The target is 6-carboxy-5,6,7,8-tetrahydropterin synthase from an Acidobacteriota bacterium.

Target sequence, possibly one domain of the protein: MRFTICSSFLATHRIRIDVDGTLEPMHAHNWRIGAFLTVPENNMGAVSEAEAFLSEWVSRYDGNCLNDVAPFDAINPTAEEVARALADEITDSVPKATVECIEVGEAAGFSAIYWPEAK

Starting nanobody, numbered sequentially along the chain: QVQLQESGGGLVQAGGSLRLSCAASGSSLSLYVAGWYRQAPGKQRELVAHSFPGGRTTYADSVKGRFTISRDNAKNTVYLQMNSLKPEDTAVYYCNAERPHVFRPSENYWGQGTQVTVSS

A model of the two together, with the target as the first chain:
């Protein structure tokens, strides 16, 4: 069964430009998250788990600077890296759900889509 | 806008093989979930296989181990290799390209279909 869950949060971020540590100015966005998932047929428990996980995950970043909260204290918090981090964490924490892709929007009209790689 | 054109269908005896091709124009298939669906007379259209960006593939249980979906991004083409064909594989096969979105309309494109007939 394929399904989609959505959430959003307000957070700031800065992108690290190069190896000498220069950062772009801090930017605030309404981060929009779409997760495209599959679960075993009629497994509404797995759907509820995925929804609860996404709610908890976004709560880590809401009202914060992404650069201050793991894993983005070590990884450049681009839309693509945010999508990848979420895909990895859903895979680890909701084993009955399979991530098809994650869409992350940080500005109107623009989004990144992360497609998990083949094993 | 993506336009899809299937080819490679035909009549084959049970146990035989066919390779379907789906050529795309208008945009790169590398951005899309490419799929093969089939519809037998009097039945609903069913998923056969998906090829995802990033290289993952999925198959319907009825075709696992017999069918292989693949892509050639340089030719903007997706393939379905069908081996060990059975009469129950007889259907019109449709190519599909989809790109899901939450924050804008999803994209979904279909080819016209190619007939596959497997005789006993």
């Amino acid at each position: 069964m394929r399904f989609t869950i959505c959430s959003s949060f307000l957070a700031t971020h800065r992108i690290r430009i190069d190896v000498d540590g220069t950062l772009e100015p801090m930017h605030a966005h309404n981060w929009r998250i779409g997760a495209f998932l599959t679960v075993p047929e009629n497994n509404m428990g797995a759907v509820s788990e995925a929804e609860a996980f996404l709610s908890e995950w976004v709560s880590r970043y809401d009202g914060n600077c992404l650069n201050d909260v793991a894993p983005f204290d070590a990884i450049n918090p681009t839309a693509e890296e945010v999508a990848r981090a979420l895909a990895d964490e859903i895979t680890d924490s909701v084993p009955k759900a399979t991530v098809e892709c994650i869409e992350v929007g940080e500005a109107a009209g623009f989004s990144a889509i992360y497609w998990p790689e083949a094993k | 806008q993506v336009q899809l054109q299937e080819s490679g269908g035909g009549l084959v005896q049970a146990g035989g093989s066919l390779r379907l091709s789906c050529a795309a124009s208008g945009s790169s298939l590398s951005l899309y979930v490419a799929g093969w669906y089939r519809q037998a007379p009097g039945k609903q259209r069913e998923l056969v296989a998906h090829s995802f960006p990033g290289g993952r593939t999925t198959y319907a249980d009825s075709v696992k181990g017999r069918f292989t979906i693949s892509r050639d991004n340089a030719k903007n083409t997706v393939y379905l290799q069908m081996n060990s064909l059975k009469p129950e594989d007889t259907a019109v096969y449709y190519c599909n390209a989809e790109r899901p979105h939450v924050f804008r309309p999803s994209e979904n494109y279909w080819g016209q279909g190619t007939q596959v007939t497997v005789s006993s």

All structures and binding effects described here are computed predictions, not measurements.

## Mutant 1: position 54

The binder's Gly54, in CDR2, makes a backbone-to-backbone hydrogen bond with the target's Ala118. Is Gly54→Ser predicted to outperform the starting design at binding?

No, it is predicted to underperform by a wide margin, and the starting design stays. The mutant cannot be placed reliably on the target, so its contacts are unknown. Glycine permits backbone angles that other residues resist, and even a small side chain may disturb the turn that presents this hydrogen bond.

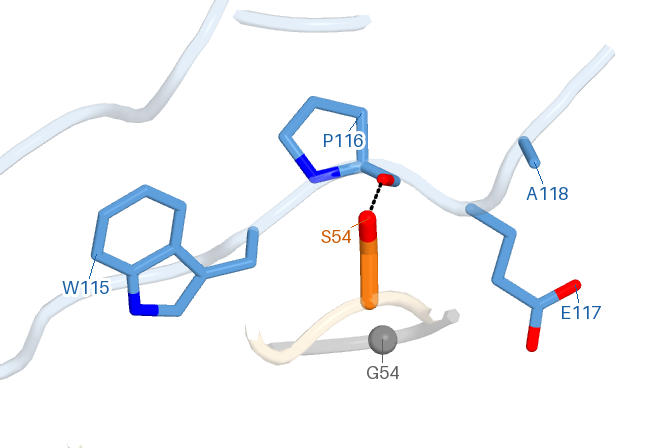
Gly54→Ser beside the target's Trp115 to Ala118, with the old side chain in gray, the new one in orange and target residues in blue. Only one of the repeated predictions is pictured each time, with dashes for its possible hydrogen bonds; only those that persist from model to model count as bonds in the text.

## Mutant 2: position 53

The binder's Pro53, also in CDR2, rests against Trp115 in a target loop. Would Pro53→Gly change how the nanobody is expected to bind?

Yes, it is expected to bind much more weakly than the starting design, which is kept. No dependable complex emerges. Proline both stiffens a loop and offers a nonpolar ring to the tryptophan, and glycine probably forfeits both advantages.

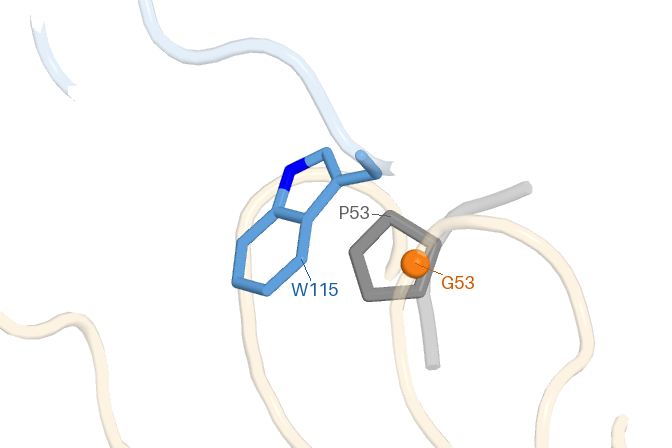
Pro53→Gly, shown with the target's Trp115.

## Mutant 3: positions 53 and 56

While Pro53 touches the target's Trp115, the binder's Arg56 in CDR2 hydrogen-bonds to the backbone of the target's Val99, Glu100 and Pro116. It also lies against Glu100 and Pro116 to Ala118. What should Pro53→Asn/Arg56→His do to target engagement?

Predicted engagement falls far below that of the starting design, so neither replacement is kept. The binding mode becomes uncertain. Asparagine lacks proline's rigid ring, and histidine lacks arginine's reach and many hydrogen-bond donors. Either loss could matter, and this mutant cannot separate them.

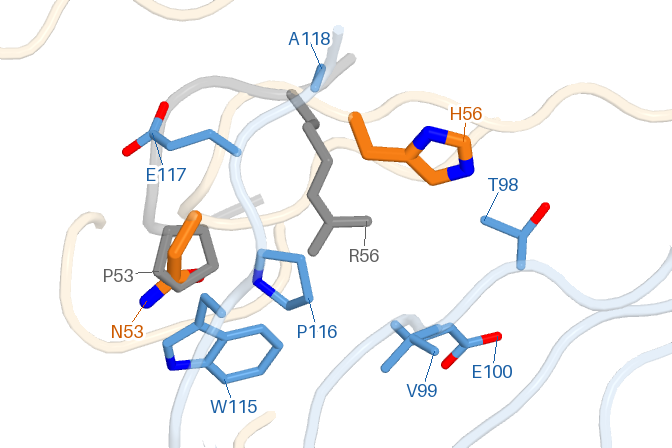
Pro53→Asn/Arg56→His among the target's Thr98 to Glu100 and Trp115 to Ala118.

## Mutant 4: position 33

In CDR1, the binder's Val33 also presses against the target's Trp115. What is the computed binding verdict on Val33→Ile?

It is favorable, with stronger predicted binding than the starting design, and this mutant becomes the best design so far. Ile33 touches the same tryptophan and gains no new partner. Isoleucine keeps valine's branched, nonpolar shape while adding a carbon, so it plausibly fills the space beside the ring more snugly.

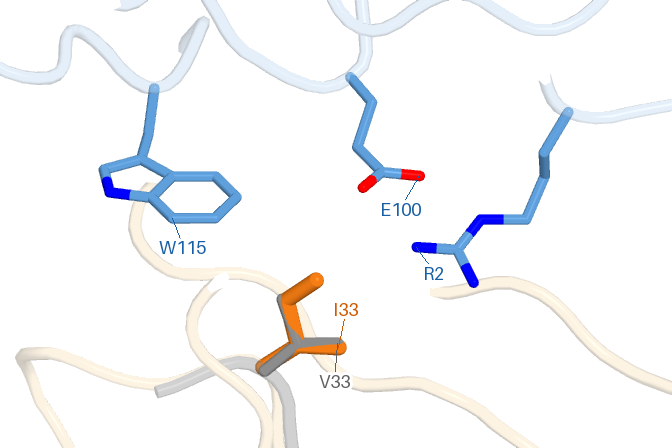
Val33→Ile near the target's Trp115, Arg2 and Glu100.

## Mutant 5: position 103

The binder's Phe103, in CDR3, lies across the target's strand residues Arg32, Ile33 and Glu103. Is Phe103→Lys predicted to outperform the best design so far?

No, its predicted binding is far poorer, and Phe103 stays. There is no trustworthy pose to inspect. Lysine might seem a good partner for the target's Glu103, but it would also bring a positive charge close to Arg32. That repulsion is one possible reason for the loss.

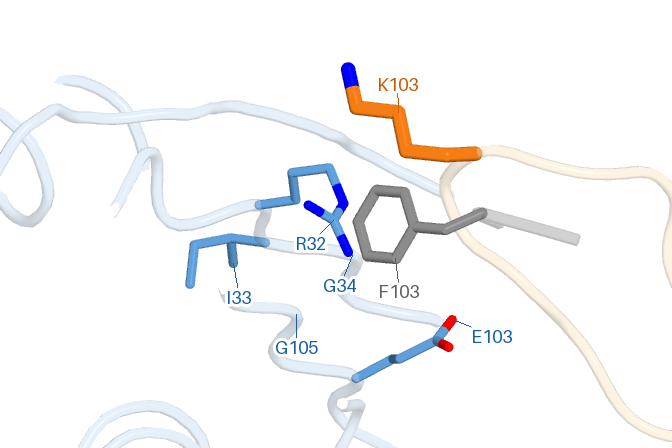
The binder's Phe103→Lys, with the target's Arg32 to Gly34, Glu103 and Gly105.

## Mutant 6: positions 52 and 102

The binder's Phe52, in CDR2, contacts the target's Glu100 and Trp115. Its Val102, in CDR3, sits against the target's Cys6 and Phe36 and forms a backbone hydrogen bond to the target's Glu103. Would Phe52→Ile/Val102→Arg be expected to bind any differently from the best design so far?

Yes, much more weakly in the prediction, and both replacements are dropped. The mutant finds no convincing position on the target. Isoleucine removes an aromatic face next to Trp115, while arginine puts a long, charged side chain on a nonpolar patch. Both are plausible liabilities, but neither can be blamed individually.

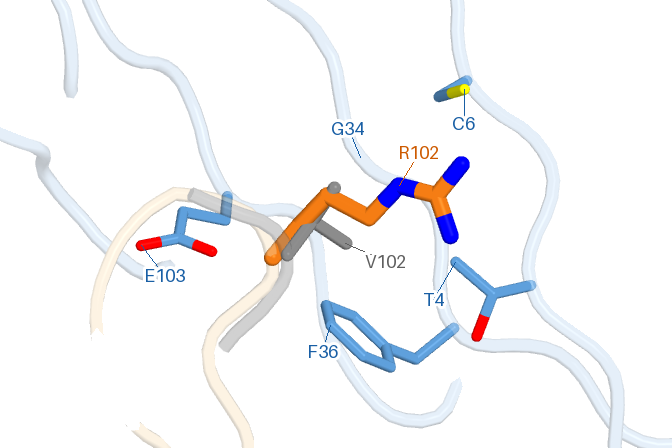
Val102→Arg, with the target's Thr4, Cys6, Gly34, Phe36 and Glu103.

## Mutant 7: position 103

The binder's Phe103 still covers the target's Arg32, Ile33 and Glu103. What is the likely consequence of Phe103→Met for engagement?

Predicted engagement hardly changes, and the best design so far keeps its phenylalanine. Met103 retains the target's Arg32 and Glu103, gives up Ile33, and reaches Val104 and Gly105. An aromatic ring therefore seems dispensable here, perhaps because a long, flexible side chain can spread over the strands and make up for it.

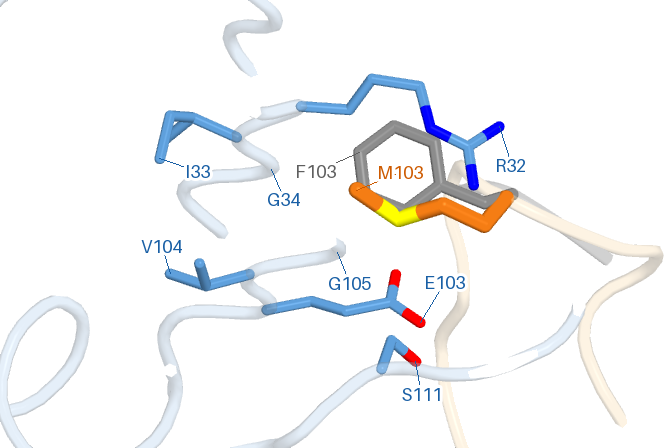
The binder's Phe103→Met, with the target's Arg32 to Gly34, Glu103 to Gly105 and Ser111.

## Mutant 8: positions 52 and 103

The binder's Phe52 meets the target's Glu100 and Trp115, and its Phe103 meets the target's Arg32, Ile33 and Glu103. What is the computed verdict on Phe52→Ile/Phe103→Leu?

It is strongly unfavorable, with much weaker predicted binding than the best design so far, and neither replacement is kept. The complex is too uncertain to read contacts from. Both positions stay nonpolar but trade a flat ring for a smaller, branched group, which suggests that hydrophobicity alone is insufficient at one or both.

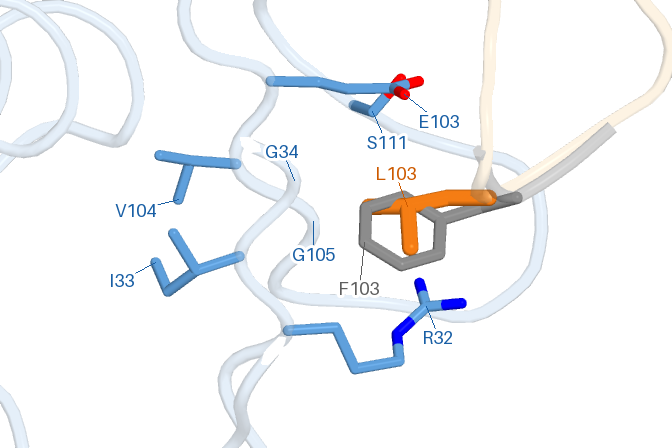
The binder's Phe103→Leu from the double mutant, with the target's Arg32 to Gly34, Glu103 to Gly105 and Ser111.

## Mutant 9: position 31

The binder's Leu31, in CDR1, only grazes the target's Trp115. Is Leu31→Phe predicted to bind better than the best design so far?

No, the two are predicted to perform alike, and Leu31 stays. Phe31 is just as marginal a neighbor of Trp115, although the binder's Ile33 now also touches the target's Glu100. Position 31 probably lies too far toward the rim for a larger side chain to help.

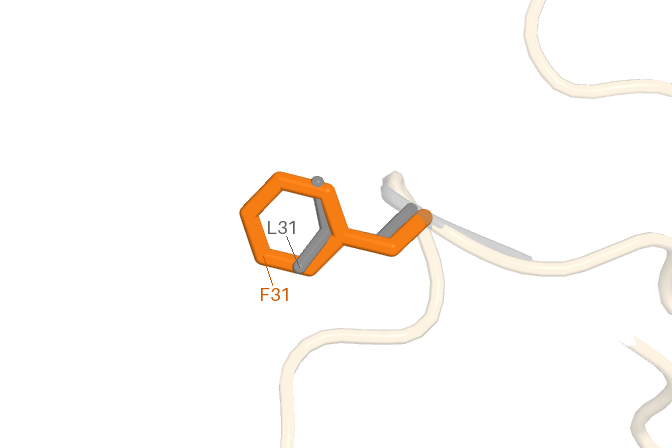
Leu31→Phe, with no target residue close enough to be drawn.

## Mutant 10: position 103

Would Phe103→Leu on its own, at the binder position that covers the target's Arg32, Ile33 and Glu103, alter predicted binding?

Yes, predicted binding is much weaker than for the best design so far, and the replacement is dropped. Leu103 still touches the target's Arg32 and Glu103 and makes a backbone hydrogen bond to the latter. It loses Ile33 without reaching Val104 and Gly105 as methionine does.

The contacts only partly explain so large a drop, but leucine may be too short and branched to lie well on this surface. This replacement alone could account for the result of mutant 8.

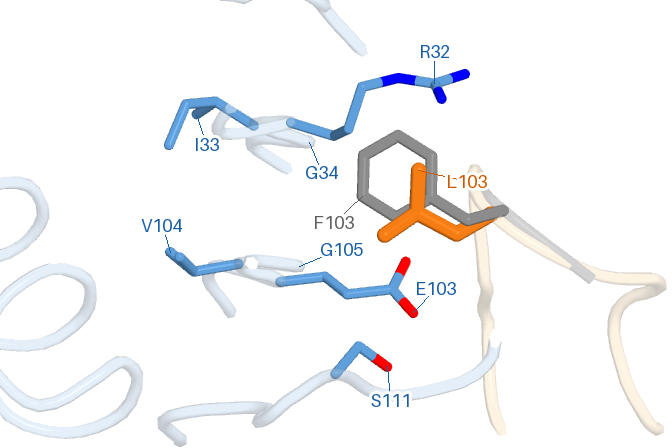
The binder's Phe103→Leu alone, with the target's Arg32 to Gly34, Glu103 to Gly105 and Ser111.

## Mutant 11: position 53

The binder's Pro53 leans on the target's Trp115. How is Pro53→Phe expected to affect engagement?

Expected engagement is far weaker than for the best design so far, so proline remains. No reliable pose shows whether the two aromatic rings could stack. Since tiny glycine and bulky phenylalanine both fare badly, the position probably depends on proline's compact shape and its hold on the backbone.

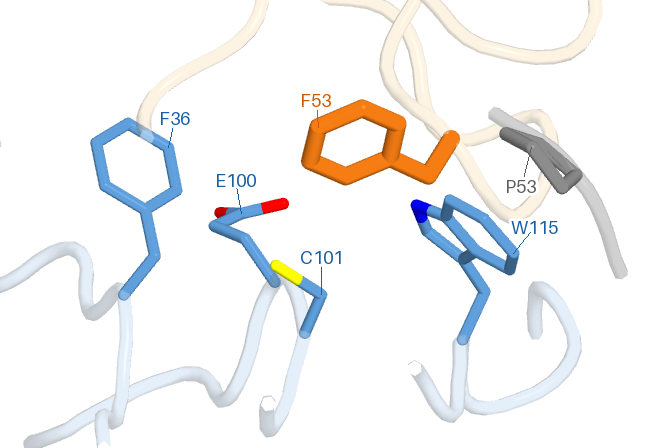
Pro53→Phe, with the target's Phe36, Glu100, Cys101 and Trp115.

## Mutant 12: position 100

In CDR3, the binder's Pro100 nestles against the target's Phe36 and Trp115. What binding verdict does the prediction give for Pro100→Ile?

It is very unfavorable, with predicted binding well below the best design so far, and Pro100 stays. The mutant has no credible placement. Isoleucine is nonpolar too, but proline fits closely against aromatic rings and may also set the bend that positions the following CDR3 residues.

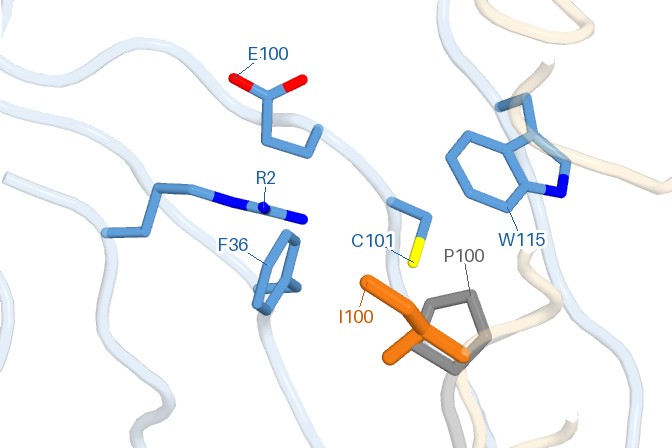
Pro100→Ile, with the target's Arg2, Phe36, Glu100, Cys101 and Trp115.

## Mutant 13: position 99

The binder's Arg99, in CDR3, lies against the target's Ile113. Is Arg99→Leu predicted to outperform the best design so far?

Yes, it is predicted to bind better, and it becomes the best design so far, carrying Ile33 and Leu99. Leu99 only brushes the target's Ile113 and Trp115, while the binder's His101 gains packing against the target's Glu103. Leucine's own contacts do not explain the gain. Removing a charge from nonpolar surroundings may help, or the loop may settle more comfortably.

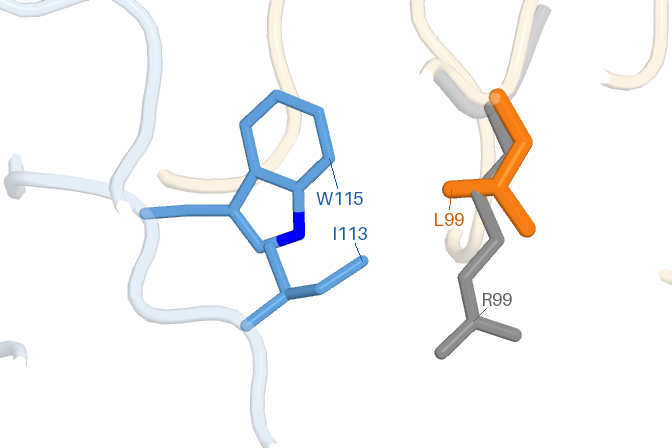
Arg99→Leu beside the target's Ile113 and Trp115.

## Mutant 14: positions 101 and 103

The binder's His101 touches and hydrogen-bonds to the target's Glu103. The binder's Phe103 now covers the target's Arg32, Ile33, Gly34 and Glu103. Would His101→Ser/Phe103→Glu be expected to bind any differently from the best design so far?

Yes, it is expected to bind more strongly, and both replacements join Ile33 and Leu99 in the best design so far. Ser101 preserves the hydrogen bond with a smaller side chain. The binder's new Glu103 forms a salt bridge with the target's Arg32 and lies against the target's Glu103 and Ser111. The binder's Arg104 also gains a hydrogen bond to Ser111.

Charge pairing with Arg32 is an attractive explanation, and it fits the poor showing of lysine here. Neither replacement is tested alone, however, so the credit belongs to the pair.

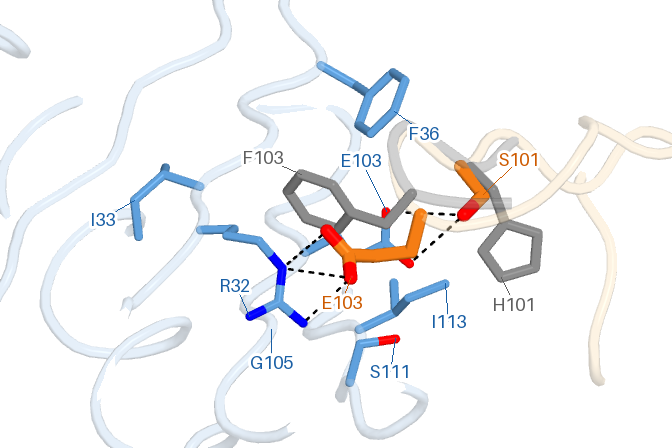
The binder's His101→Ser/Phe103→Glu, with target residues including Arg32, Glu103, Ser111 and Ile113.

## Mutant 15: position 52

The binder's Phe52 spans the target's Glu100 and Trp115. What should Phe52→Val do to engagement?

Predicted engagement drops far below that of the best design so far, and Phe52 is retained. Val52 still touches Trp115 but no longer reaches Glu100, and the binder's Arg56 loses its packing against the target's Pro116. The large ring probably both fills this space and supports the neighboring CDR2 contacts. That would also fit the two poorly performing mutants containing Ile52.

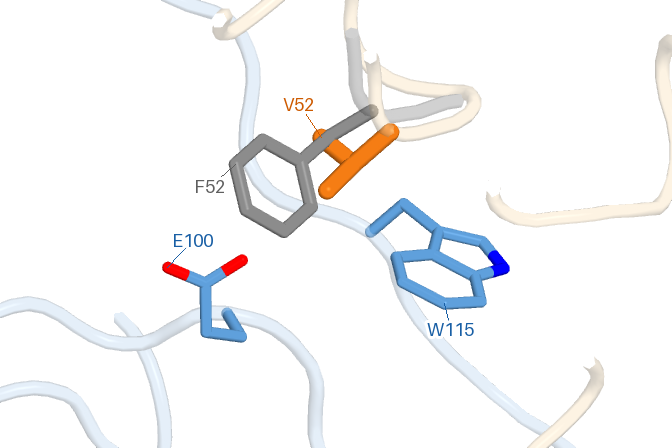
Phe52→Val, with the target's Glu100 and Trp115.

## Mutant 16: position 56

The binder's Arg56 now hydrogen-bonds to the backbone of the target's Val99 and runs along Pro116, Glu117 and Ala118. What is the computed verdict on Arg56→Met?

It is unfavorable, with far weaker predicted binding than the best design so far, so Arg56 stays. No well-defined complex results. Methionine offers a long side chain but cannot donate a hydrogen bond to the target's backbone. Arginine's polar, positively charged tip therefore seems important, along with its length.

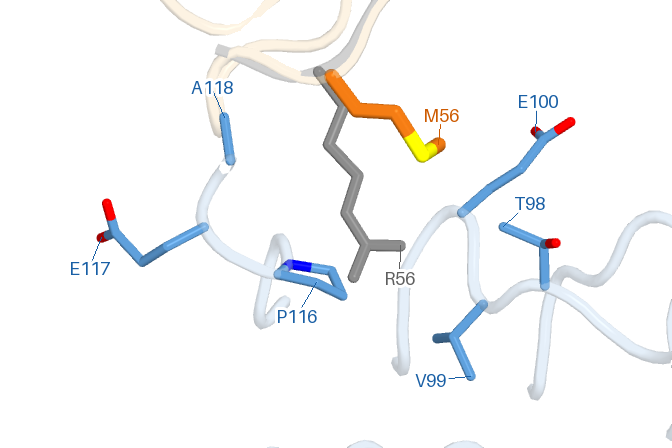
Arg56→Met laid onto the earlier design's pose, with the target's Thr98 to Glu100 and Pro116 to Ala118.

## Mutant 17: position 98

The binder's Glu98, in CDR3, forms a salt bridge with the target's Arg2. Is Glu98→Met predicted to outperform the best design so far?

No, it is predicted to bind much less well, and Glu98 is kept. The mutant's position on the target is unresolved. Methionine is similar in length but uncharged, so the likely cost is leaving Arg2 without its partner.

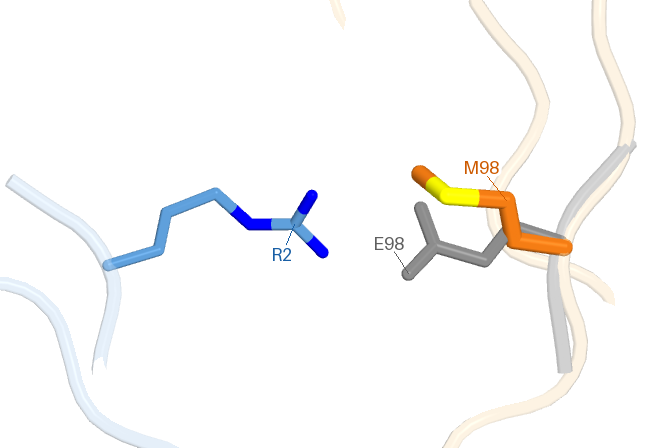
Glu98→Met laid onto the earlier design's pose, with the target's Arg2.

## The resulting design

The best design overall is mutant 14, which carries Val33→Ile/Arg99→Leu/His101→Ser/Phe103→Glu. It is predicted to bind far better than the starting nanobody, and its interface is modelled with confidence.

Final sequence: QVQLQESGGGLVQAGGSLRLSCAASGSSLSLYIAGWYRQAPGKQRELVAHSFPGGRTTYADSVKGRFTISRDNAKNTVYLQMNSLKPEDTAVYYCNAELPSVERPSENYWGQGTQVTVSS

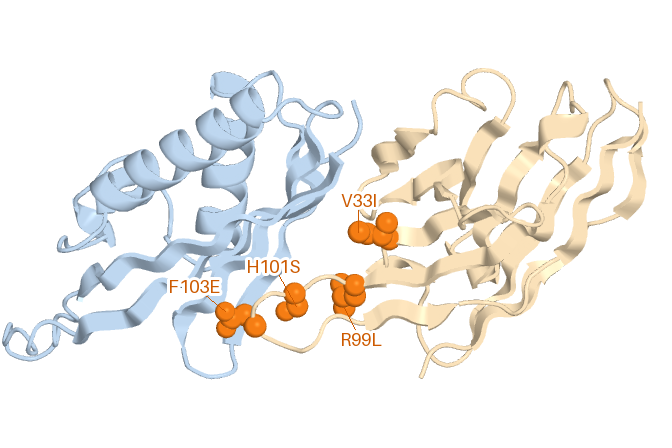
The whole final complex, with the target in pale blue, the binder in pale orange and the side chains that differ from the start as orange spheres.

## What this target wants from a binder

The predictions favor a close nonpolar fit around the target's Trp115, supplied by the binder's Ile33, Phe52, Pro53 and Pro100. The binder's Pro100 and Val102 also cover the target's Phe36, although Val102 is never varied alone. Leucine is preferred to arginine at binder position 99, while extra bulk at position 31 brings no predicted benefit.

Around this core, the predictions favor matched polar groups. The binder's Gly54 and Arg56 hydrogen-bond to the target's backbone, and its Glu98 pairs with the target's Arg2. Serine at binder position 101 and glutamate at 103 are favored together, with the glutamate meeting the target's Arg32. The target's Glu103 takes hydrogen bonds from the binder's Ser101 and Val102 backbone, and a salt bridge from its Arg104.

The predictions argue against replacing either interface proline, adding a side chain at 54, shrinking Phe52, or removing the charged ends of Arg56 and Glu98. At binder position 103 they tolerate methionine in place of phenylalanine, but strongly disfavor leucine and lysine.